# Designing a minibinder against an Acidobacteriota MPN domain

A methionine at the end of a helix, next to a leucine and within reach of several basic side chains, marked the site on this MPN domain-containing protein from Acidobacteriota. The starting design was a 66-residue minibinder that laid two helices across it.

Target sequence: MKGGCLLRVKELAIIYRTRLDLPAFDAYQSLATPRQAASFLIPILGQEATEVFGIVCLSTKHHFIAWHEVSRGSLDTTVVHPRDVFKAALLVNAACILGTHNHPSGDPIPSPDDLELTRRLAAAGELMGIPLIDHLIIGDGRYYSFKEGGRL

Starting binder sequence: MTEEQREALAAMRIIPRRLVAAARRMVRRIENGEEISPDEFEDVLEIIHDALKELRRALEEIEEQQ

Modelled complex:
């Protein structure tokens, strides 16, 4: 060894994987607005047959750092926990995050569970200084933005 | 300091600065007398704990290779 130890990355460590199955995007595009976020997220989530909740970790300029899938399968507030969301954000030095999930039904209107999850994540983000800047629900090529809806 | 120790410290340069900032932010809020609901406080403590646990695990793996 060149005089030292290598850091081993285990299966639970944050690793960047390139998603060649997804379209490329403009690295300099800000993802700060709901429309910008939706155009990025619809290709990722628009064809998922099950509910998937994830986050986009962003820089101070709202540029993409990483996509992280948090949960897959039927979603409710007991399945998605703030620690599973923000652990990834902290480890990649995210300045802020976008939350997102899809409704396989195609109806992007938030459920009561979605409202409570959003409140909880926003509160944790505010306390830690890593704000949840929006939460987008994707359905059938459409979206609902909590920011546009006045609920964030 | 050995070369192995120097390289382990260099790997720690990737330590997330926002993790440290988040912990300091919570301490300042408490020192300033801000009210934080018990549920919100517990959420943040669990978040910070899990992140530190991952970092400690990575450091232990470095030490095991020495």
């Amino acid at each position: 060894m060149k005089g030292g130890c290598l850091l081993r990355v285990k299966e639970l460590a944050i690793i960047y994987r390139t998603r060649l199955d997804l379209p490329a995007f403009d690295a300099y595009q800000s993802l700060a607005t709901p429309r910008q976020a939706a155009s990025f997220l619809i290709p990722i989530l628009g064809q998922e047959a099950t509910e998937v909740f994830g986050i986009v970790c962003l820089s101070t300029k709202h540029h993409f750092i990483a996509w992280h899938e948090v949960s897959r399968g039927s979603l409710d507030t007991t399945v998605v926990h703030p620690r599973d969301v923000f652990k990834a954000a902290l480890l990649v030095n995210a300045a802020c995050i976008l939350g997102t999930h899809n409704h396989p039904s195609g109806d992007p209107i938030p459920s009561p569970d979605d409202l409570e999850l959003t409140r909880r994540l926003a509160a944790a983000g505010e306390l830690m200084g890593i704000p949840l800047i929006d939460h987008l629900i994707i359905g059938d090529g459409r979206y609902y933005s909590f920011k546009e809806g006045g609920r964030l | 300091m050995t070369e192995e120790q120097r390289e382990a410290l260099a790997a720690m340069r990737i330590i997330p600065r926002r993790l440290v900032a988040a912990a300091r932010r919570m301490v300042r809020r408490i020192e300033n007398g801000e009210e934080i609901s018990p549920d919100e406080f517990e959420d943040v403590l669990e978040i910070i704990h899990d992140a530190l646990k991952e970092l400690r695990r990575a450091l232990e793996e470095i030490e095991e290779q020495q």

All structures and changes in binding were computational predictions, and none was measured. Each variant was built on the best design so far, called the baseline, and compared with it.

## 1. A22G

A22G, in the binder's first helix, was disfavored by the calculation. Ala22 had rested against the target's Met128, and with glycine the binder could not be placed reliably. Glycine removes a methyl group and makes a helix more flexible, either of which may have mattered in this starting design. Alanine stayed.

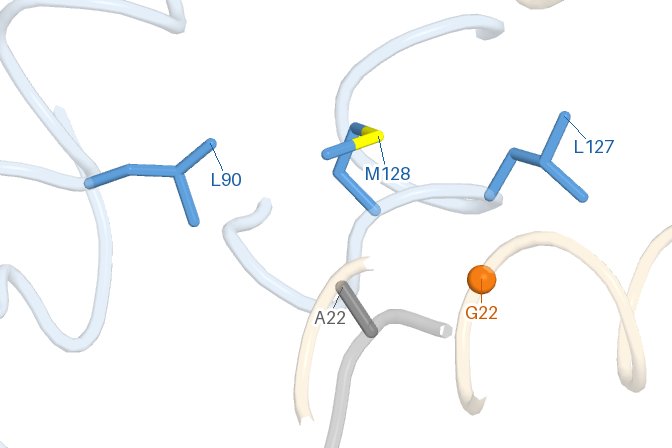
Close-up of A22G near the target's Leu90, Leu127 and Met128, with the old side chain in gray, the new one in orange and target residues in blue. Dashes in these pictures mark polar contacts in a single prediction; the text follows the consensus of the predictions, so the two can differ.

## 2. A58Y

The calculation strongly favored A58Y, in the second helix. Ala58 had made no consistent contact with the target, whereas tyrosine reached Leu12 in a target loop. A large aromatic ring can cover nonpolar surface that a methyl group cannot reach.

The binder also shifted. Its Arg18 gained contact with the target's Leu90 and Ile130, and traded its backbone hydrogen bonds and packing with the target's Asn93 for a side-chain hydrogen bond. The predicted gain may therefore have reflected both the ring and the new pose. This variant became the baseline.

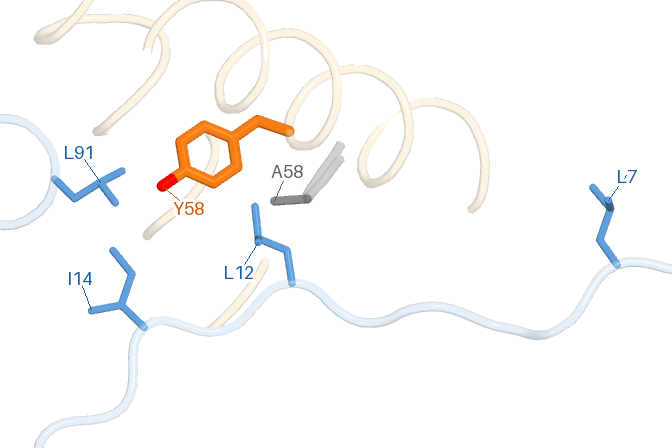
Close-up of A58Y with the target's Leu7, Leu12, Ile14 and Leu91.

## 3. D43I

D43I, in the second helix, was heavily disfavored. Asp43 had touched the target's Pro82 and formed a salt bridge with its Arg120. Isoleucine kept only the proline contact, and the binder's Ile47 lost its own contact with that proline. The binder's Asp39 paired with Arg120 instead, but apparently could not compensate, suggesting that the charge was most useful at position 43. The mutation was dropped.

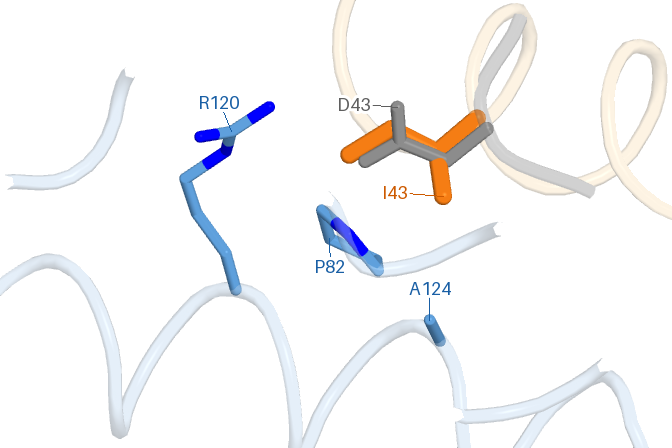
Close-up of D43I with the target's Pro82, Arg120 and Ala124.

## 4. E40Q/E54Q

E40Q/E54Q, both in the second helix, left the prediction about level. Position 40 lost its salt bridge to the target's Arg119 but still touched Ala123. Position 54 lost its salt bridge to the target's Lys87, while staying against that lysine and adding Leu91.

Glutamine keeps the shape of glutamate without the charge, so these ion pairs may have been dispensable. New contacts elsewhere, including the binder's Asp43 settling against the target's Arg120, could also have offset a loss. Neither mutation was kept.

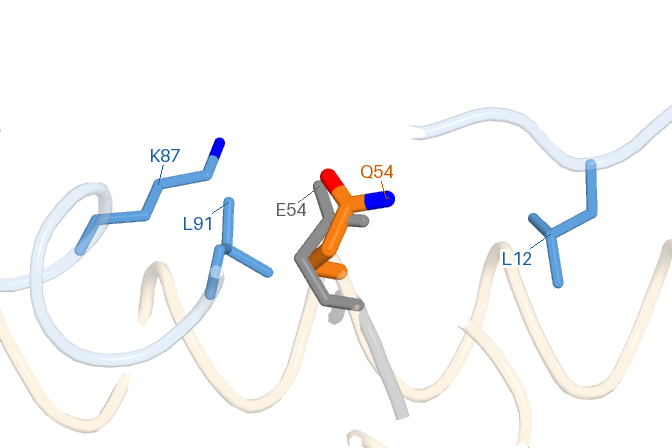
Close-up of E54Q with the target's Leu12, Lys87 and Leu91.

## 5. I47L

The calculation came out strongly against I47L, in the middle of the second helix. Ile47 had nestled among the target's Pro82, Arg83, Phe86 and Met128, and the leucine variant had no dependable pose. The two side chains are equally large but branch at different carbons, so this spot probably selected for shape as well as hydrophobicity. Isoleucine was retained.

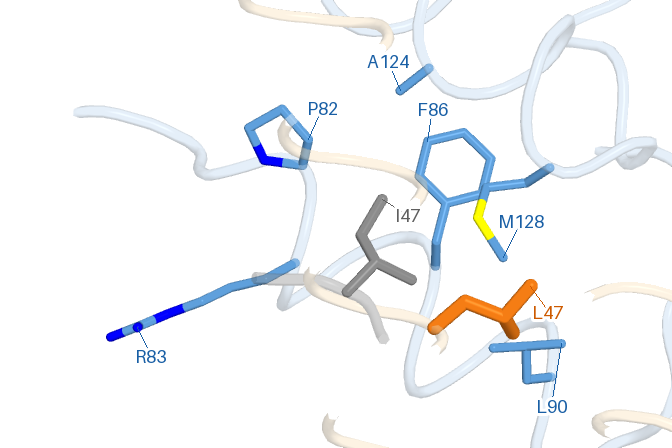
I47L overlaid on the earlier design's pose, with the target's Pro82, Arg83, Phe86, Leu90, Ala124 and Met128.

## 6. R25H/D43F

R25H/D43F, one mutation in each helix, was sharply disfavored. The binder's Arg25 had lain against the target's Leu127 and hydrogen-bonded to the backbone of Leu127 and Met128, while its Asp43 had paired with the target's Arg120. The variant's placement was uncertain.

Histidine lacks the reach of arginine, and phenylalanine cannot form a salt bridge. The earlier D43I result made position 43 a plausible contributor, but the two effects could not be separated. Both mutations were discarded.

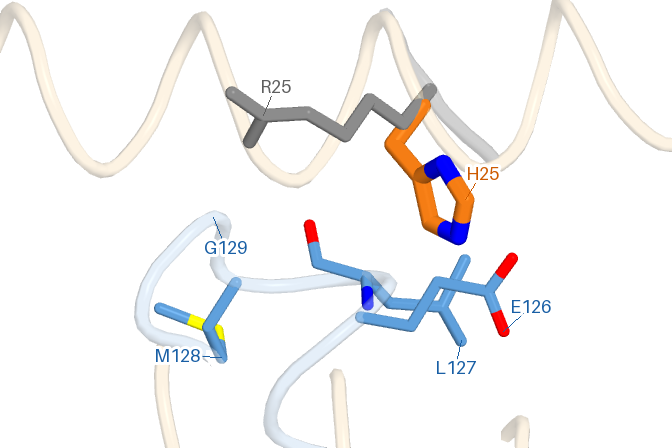
R25H overlaid on the earlier design's pose, with the target's Glu126, Leu127, Met128 and Gly129.

## 7. E4L

E4L, near the start of the first helix, was neither favored nor disfavored. Glu4 had only grazed the target's Ala13. Leucine lay against the target's Glu11, and the binder's Arg57 gained contact with the target's Leu12. These peripheral contacts seemed to add little, and the baseline was unchanged.

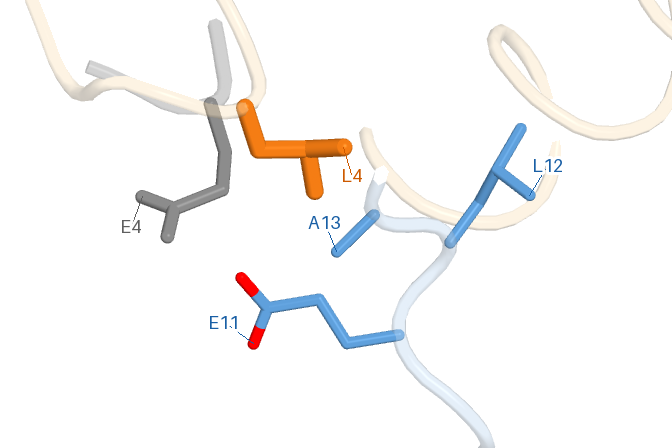
Close-up of E4L with the target's Glu11, Leu12 and Ala13.

## 8. A22M

A22M was strongly disfavored by the calculation. Replacing the first-helix alanine that touched the target's Met128 left the binder without a trustworthy pose. Methionine is nonpolar and flexible, but there was probably too little room for it where the helix approached the target so closely. It was not carried forward.

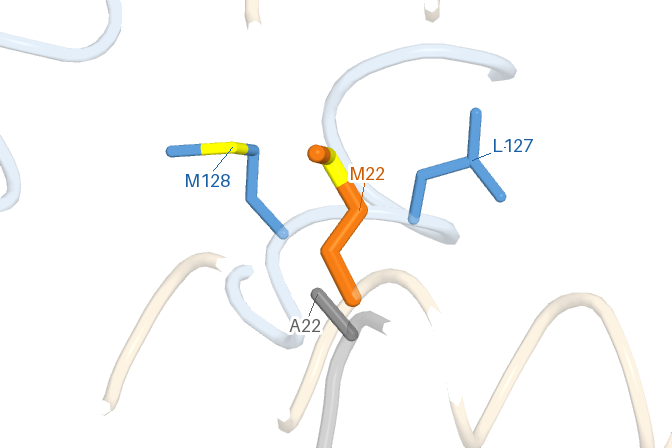
Close-up of A22M with the target's Leu127 and Met128.

## 9. A22V

The calculation also weighed heavily against A22V. Again, the alanine contact with the target's Met128 gave way to an unresolved binding mode. Valine is only modestly larger, but it branches next to the backbone and suits helices less well. Together with A22M, this suggested a tight size limit, and alanine remained.

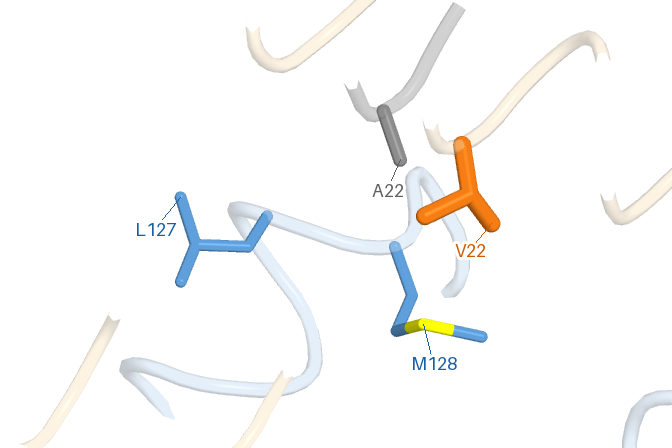
Close-up of A22V with the target's Leu127 and Met128.

## 10. V44R

V44R, in the second helix, was disfavored by a wide margin. Val44 had sat against the target's Leu127, and no convincing pose emerged with arginine. A long, charged side chain was likely hard to accommodate in this compact nonpolar contact. The baseline kept valine.

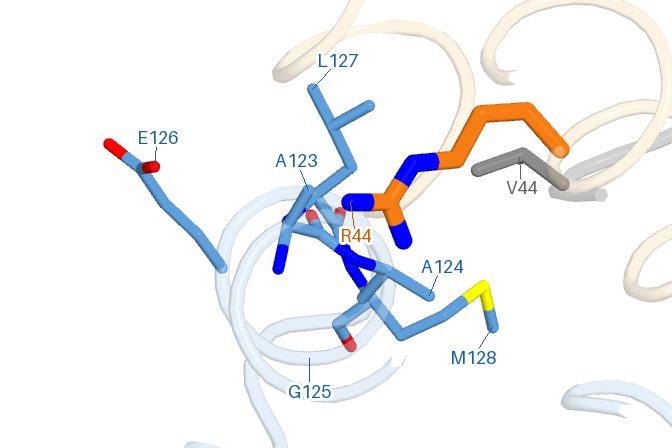
V44R overlaid on the earlier design's pose, with the target's Ala123, Ala124, Gly125, Glu126, Leu127 and Met128.

## 11. A51T

A51T, in the second helix, was favored by the calculation. Ala51 had only brushed the target's Leu90, whereas threonine made firm contact, probably by filling a small gap. Elsewhere, the binder's Glu46 gained a salt bridge with the target's Arg83, and the binder's Ile14 lost contact with the target's Asn93. Thr51 joined Tyr58 in the new baseline.

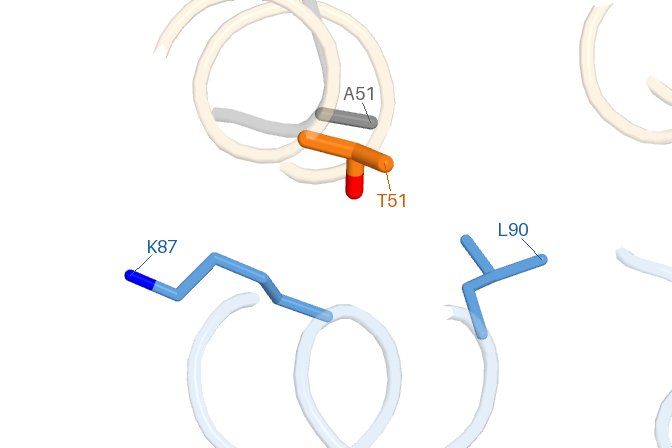
Close-up of A51T with the target's Lys87 and Leu90.

## 12. R29N

The calculation strongly disfavored R29N, late in the first helix. Arg29 had leaned on the target's Leu127, and the asparagine variant could not be positioned with confidence. The hydrocarbon stem of arginine can cover a leucine while its charge stays in water. Asparagine is shorter and a poorer helix former, which may explain the result. It was set aside.

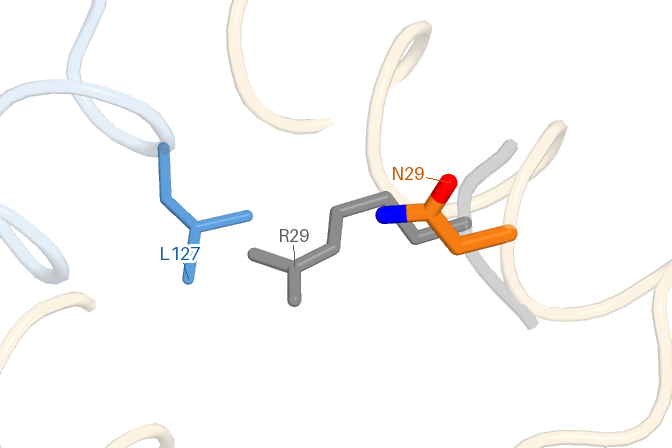
R29N overlaid on the earlier design's pose, with the target's Leu127.

## 13. A22G

A22G, now made on the baseline carrying A51T/A58Y, was essentially neutral. The alanine contact with the target's Met128 thinned to glancing contacts with Leu127 and Met128, and the binder's Met26 lost touch with that leucine.

The same mutation had been disfavored in the starting design. The added contacts on the second helix may have made the methyl group less necessary. Glycine offered no predicted gain, however, so alanine stayed.

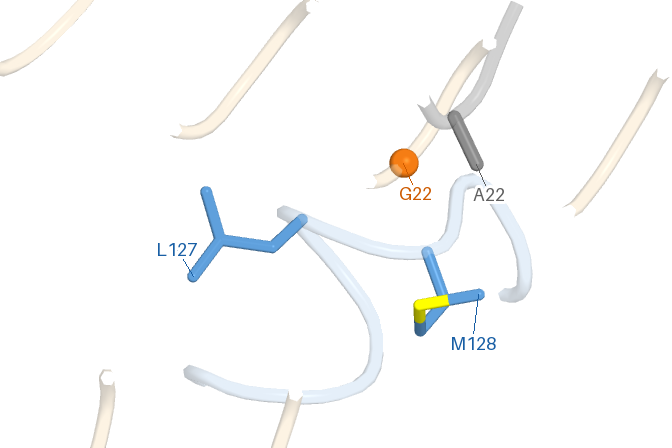
Close-up of A22G with the target's Leu127 and Met128.

## 14. M26L

M26L, in the first helix, made little difference to the calculation. Leucine touched the target's Leu127 just as methionine had, and the binder's Ile14 regained contact with the target's Asn93. Either nonpolar side chain appeared adequate here, and Met26 was retained.

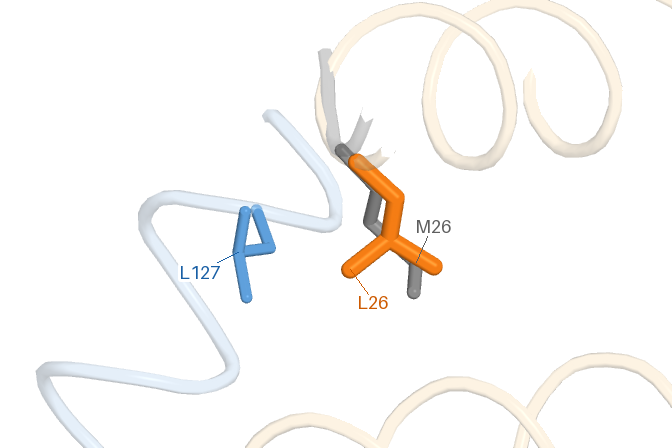
Close-up of M26L with the target's Leu127.

## 15. R29P

R29P was heavily disfavored. It removed the arginine that had rested on the target's Leu127, and no reliable pose was found. Proline lacks a backbone amide hydrogen and may have distorted the end of the first helix. Like asparagine, it also lacks arginine's reach, so both length and helix stability remained possible explanations. Arg29 stayed.

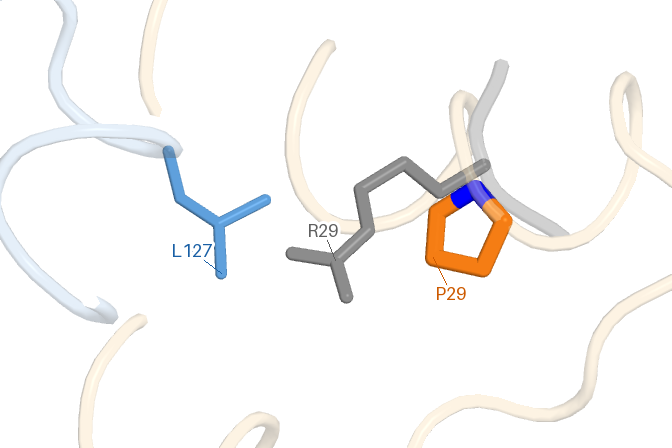
R29P overlaid on the earlier design's pose, with the target's Leu127.

## 16. D39Q/D50I

The calculation favored D39Q/D50I, both in the second helix. Asp39 had scarcely reached the target's Arg119, whereas glutamine lay against Arg120. Asp50 had formed a salt bridge with the target's Arg83 but also sat near its like-charged Asp84. Isoleucine gave up both interactions and settled against the target's Arg83 and Lys87.

Relieving repulsion and covering the nonpolar stems of those basic residues may have outweighed the lost ion pair. The binder's Ile14 and Glu61 also gained contacts, with the target's Asn93 and Lys10 respectively. Neither mutation was tested alone, so the credit belonged to the pair, which entered the baseline.

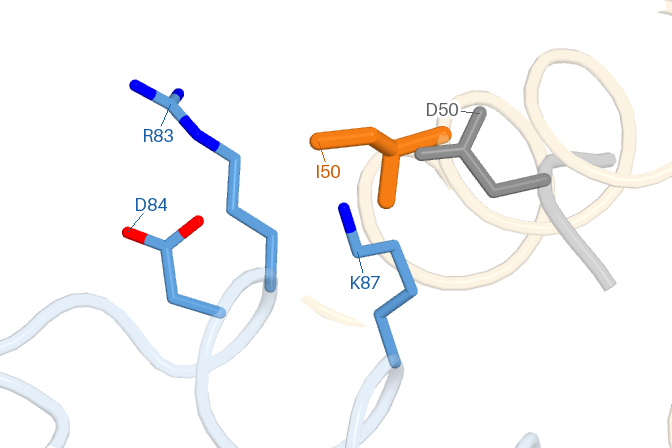
Close-up of D50I with the target's Arg83, Asp84 and Lys87.

## 17. R25Y

R25Y, in the first helix, was strongly disfavored. Arg25 had touched the target's Leu127 and hydrogen-bonded to the backbone of Leu127 and Met128, and with tyrosine the pose became uncertain. Those residues end a target helix, where free carbonyl groups suit a positively charged donor. Tyrosine probably could not reproduce that arrangement, a reading also consistent with R25H/D43F. Arginine was kept.

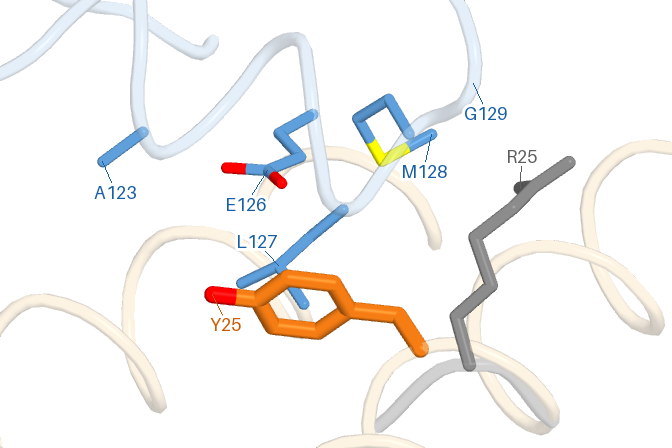
R25Y overlaid on the earlier design's pose, with the target's Ala123, Glu126, Leu127, Met128 and Gly129.

## The final design

The best design came from variant 16 and carried D39Q/D50I/A51T/A58Y, all in the second helix. The calculation favored it strongly over the start, and its interface was predicted with confidence.

Final binder sequence: MTEEQREALAAMRIIPRRLVAAARRMVRRIENGEEISPQEFEDVLEIIHITLKELRRYLEEIEEQQ

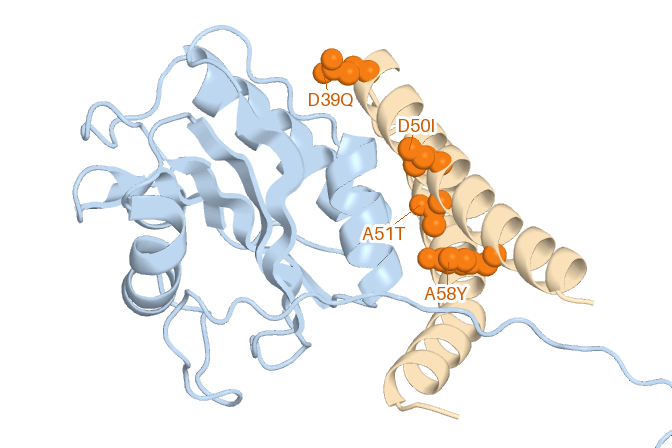
The whole final complex, with the target in pale blue, the binder in pale orange and side chains that differ from the start as orange spheres.

## What the target wants from a binder

Around the target's Leu127 and Met128, the predictions favored a close fit: a very small side chain at binder position 22, valine at 44, and isoleucine at 47, which also met the target's Phe86. Binder position 26 accepted methionine or leucine. Arginine was preferred at 25, for the target's backbone carbonyls, and at 29, alongside its Leu127.

Aspartate at binder position 43, opposite the target's Arg120, was the salt bridge most worth preserving, while those at 40 and 54 could be removed together at little predicted cost. The predicted gains came from tyrosine at 58 reaching the target's Leu12, threonine at 51 meeting its Leu90, and glutamine at 39 combined with isoleucine at 50 against its basic side chains.

The calculations argued against enlarging binder position 22, altering the branching at 47, putting arginine at 44, making 43 hydrophobic, or replacing the arginines at 25 and 29 with ring-bearing or short side chains.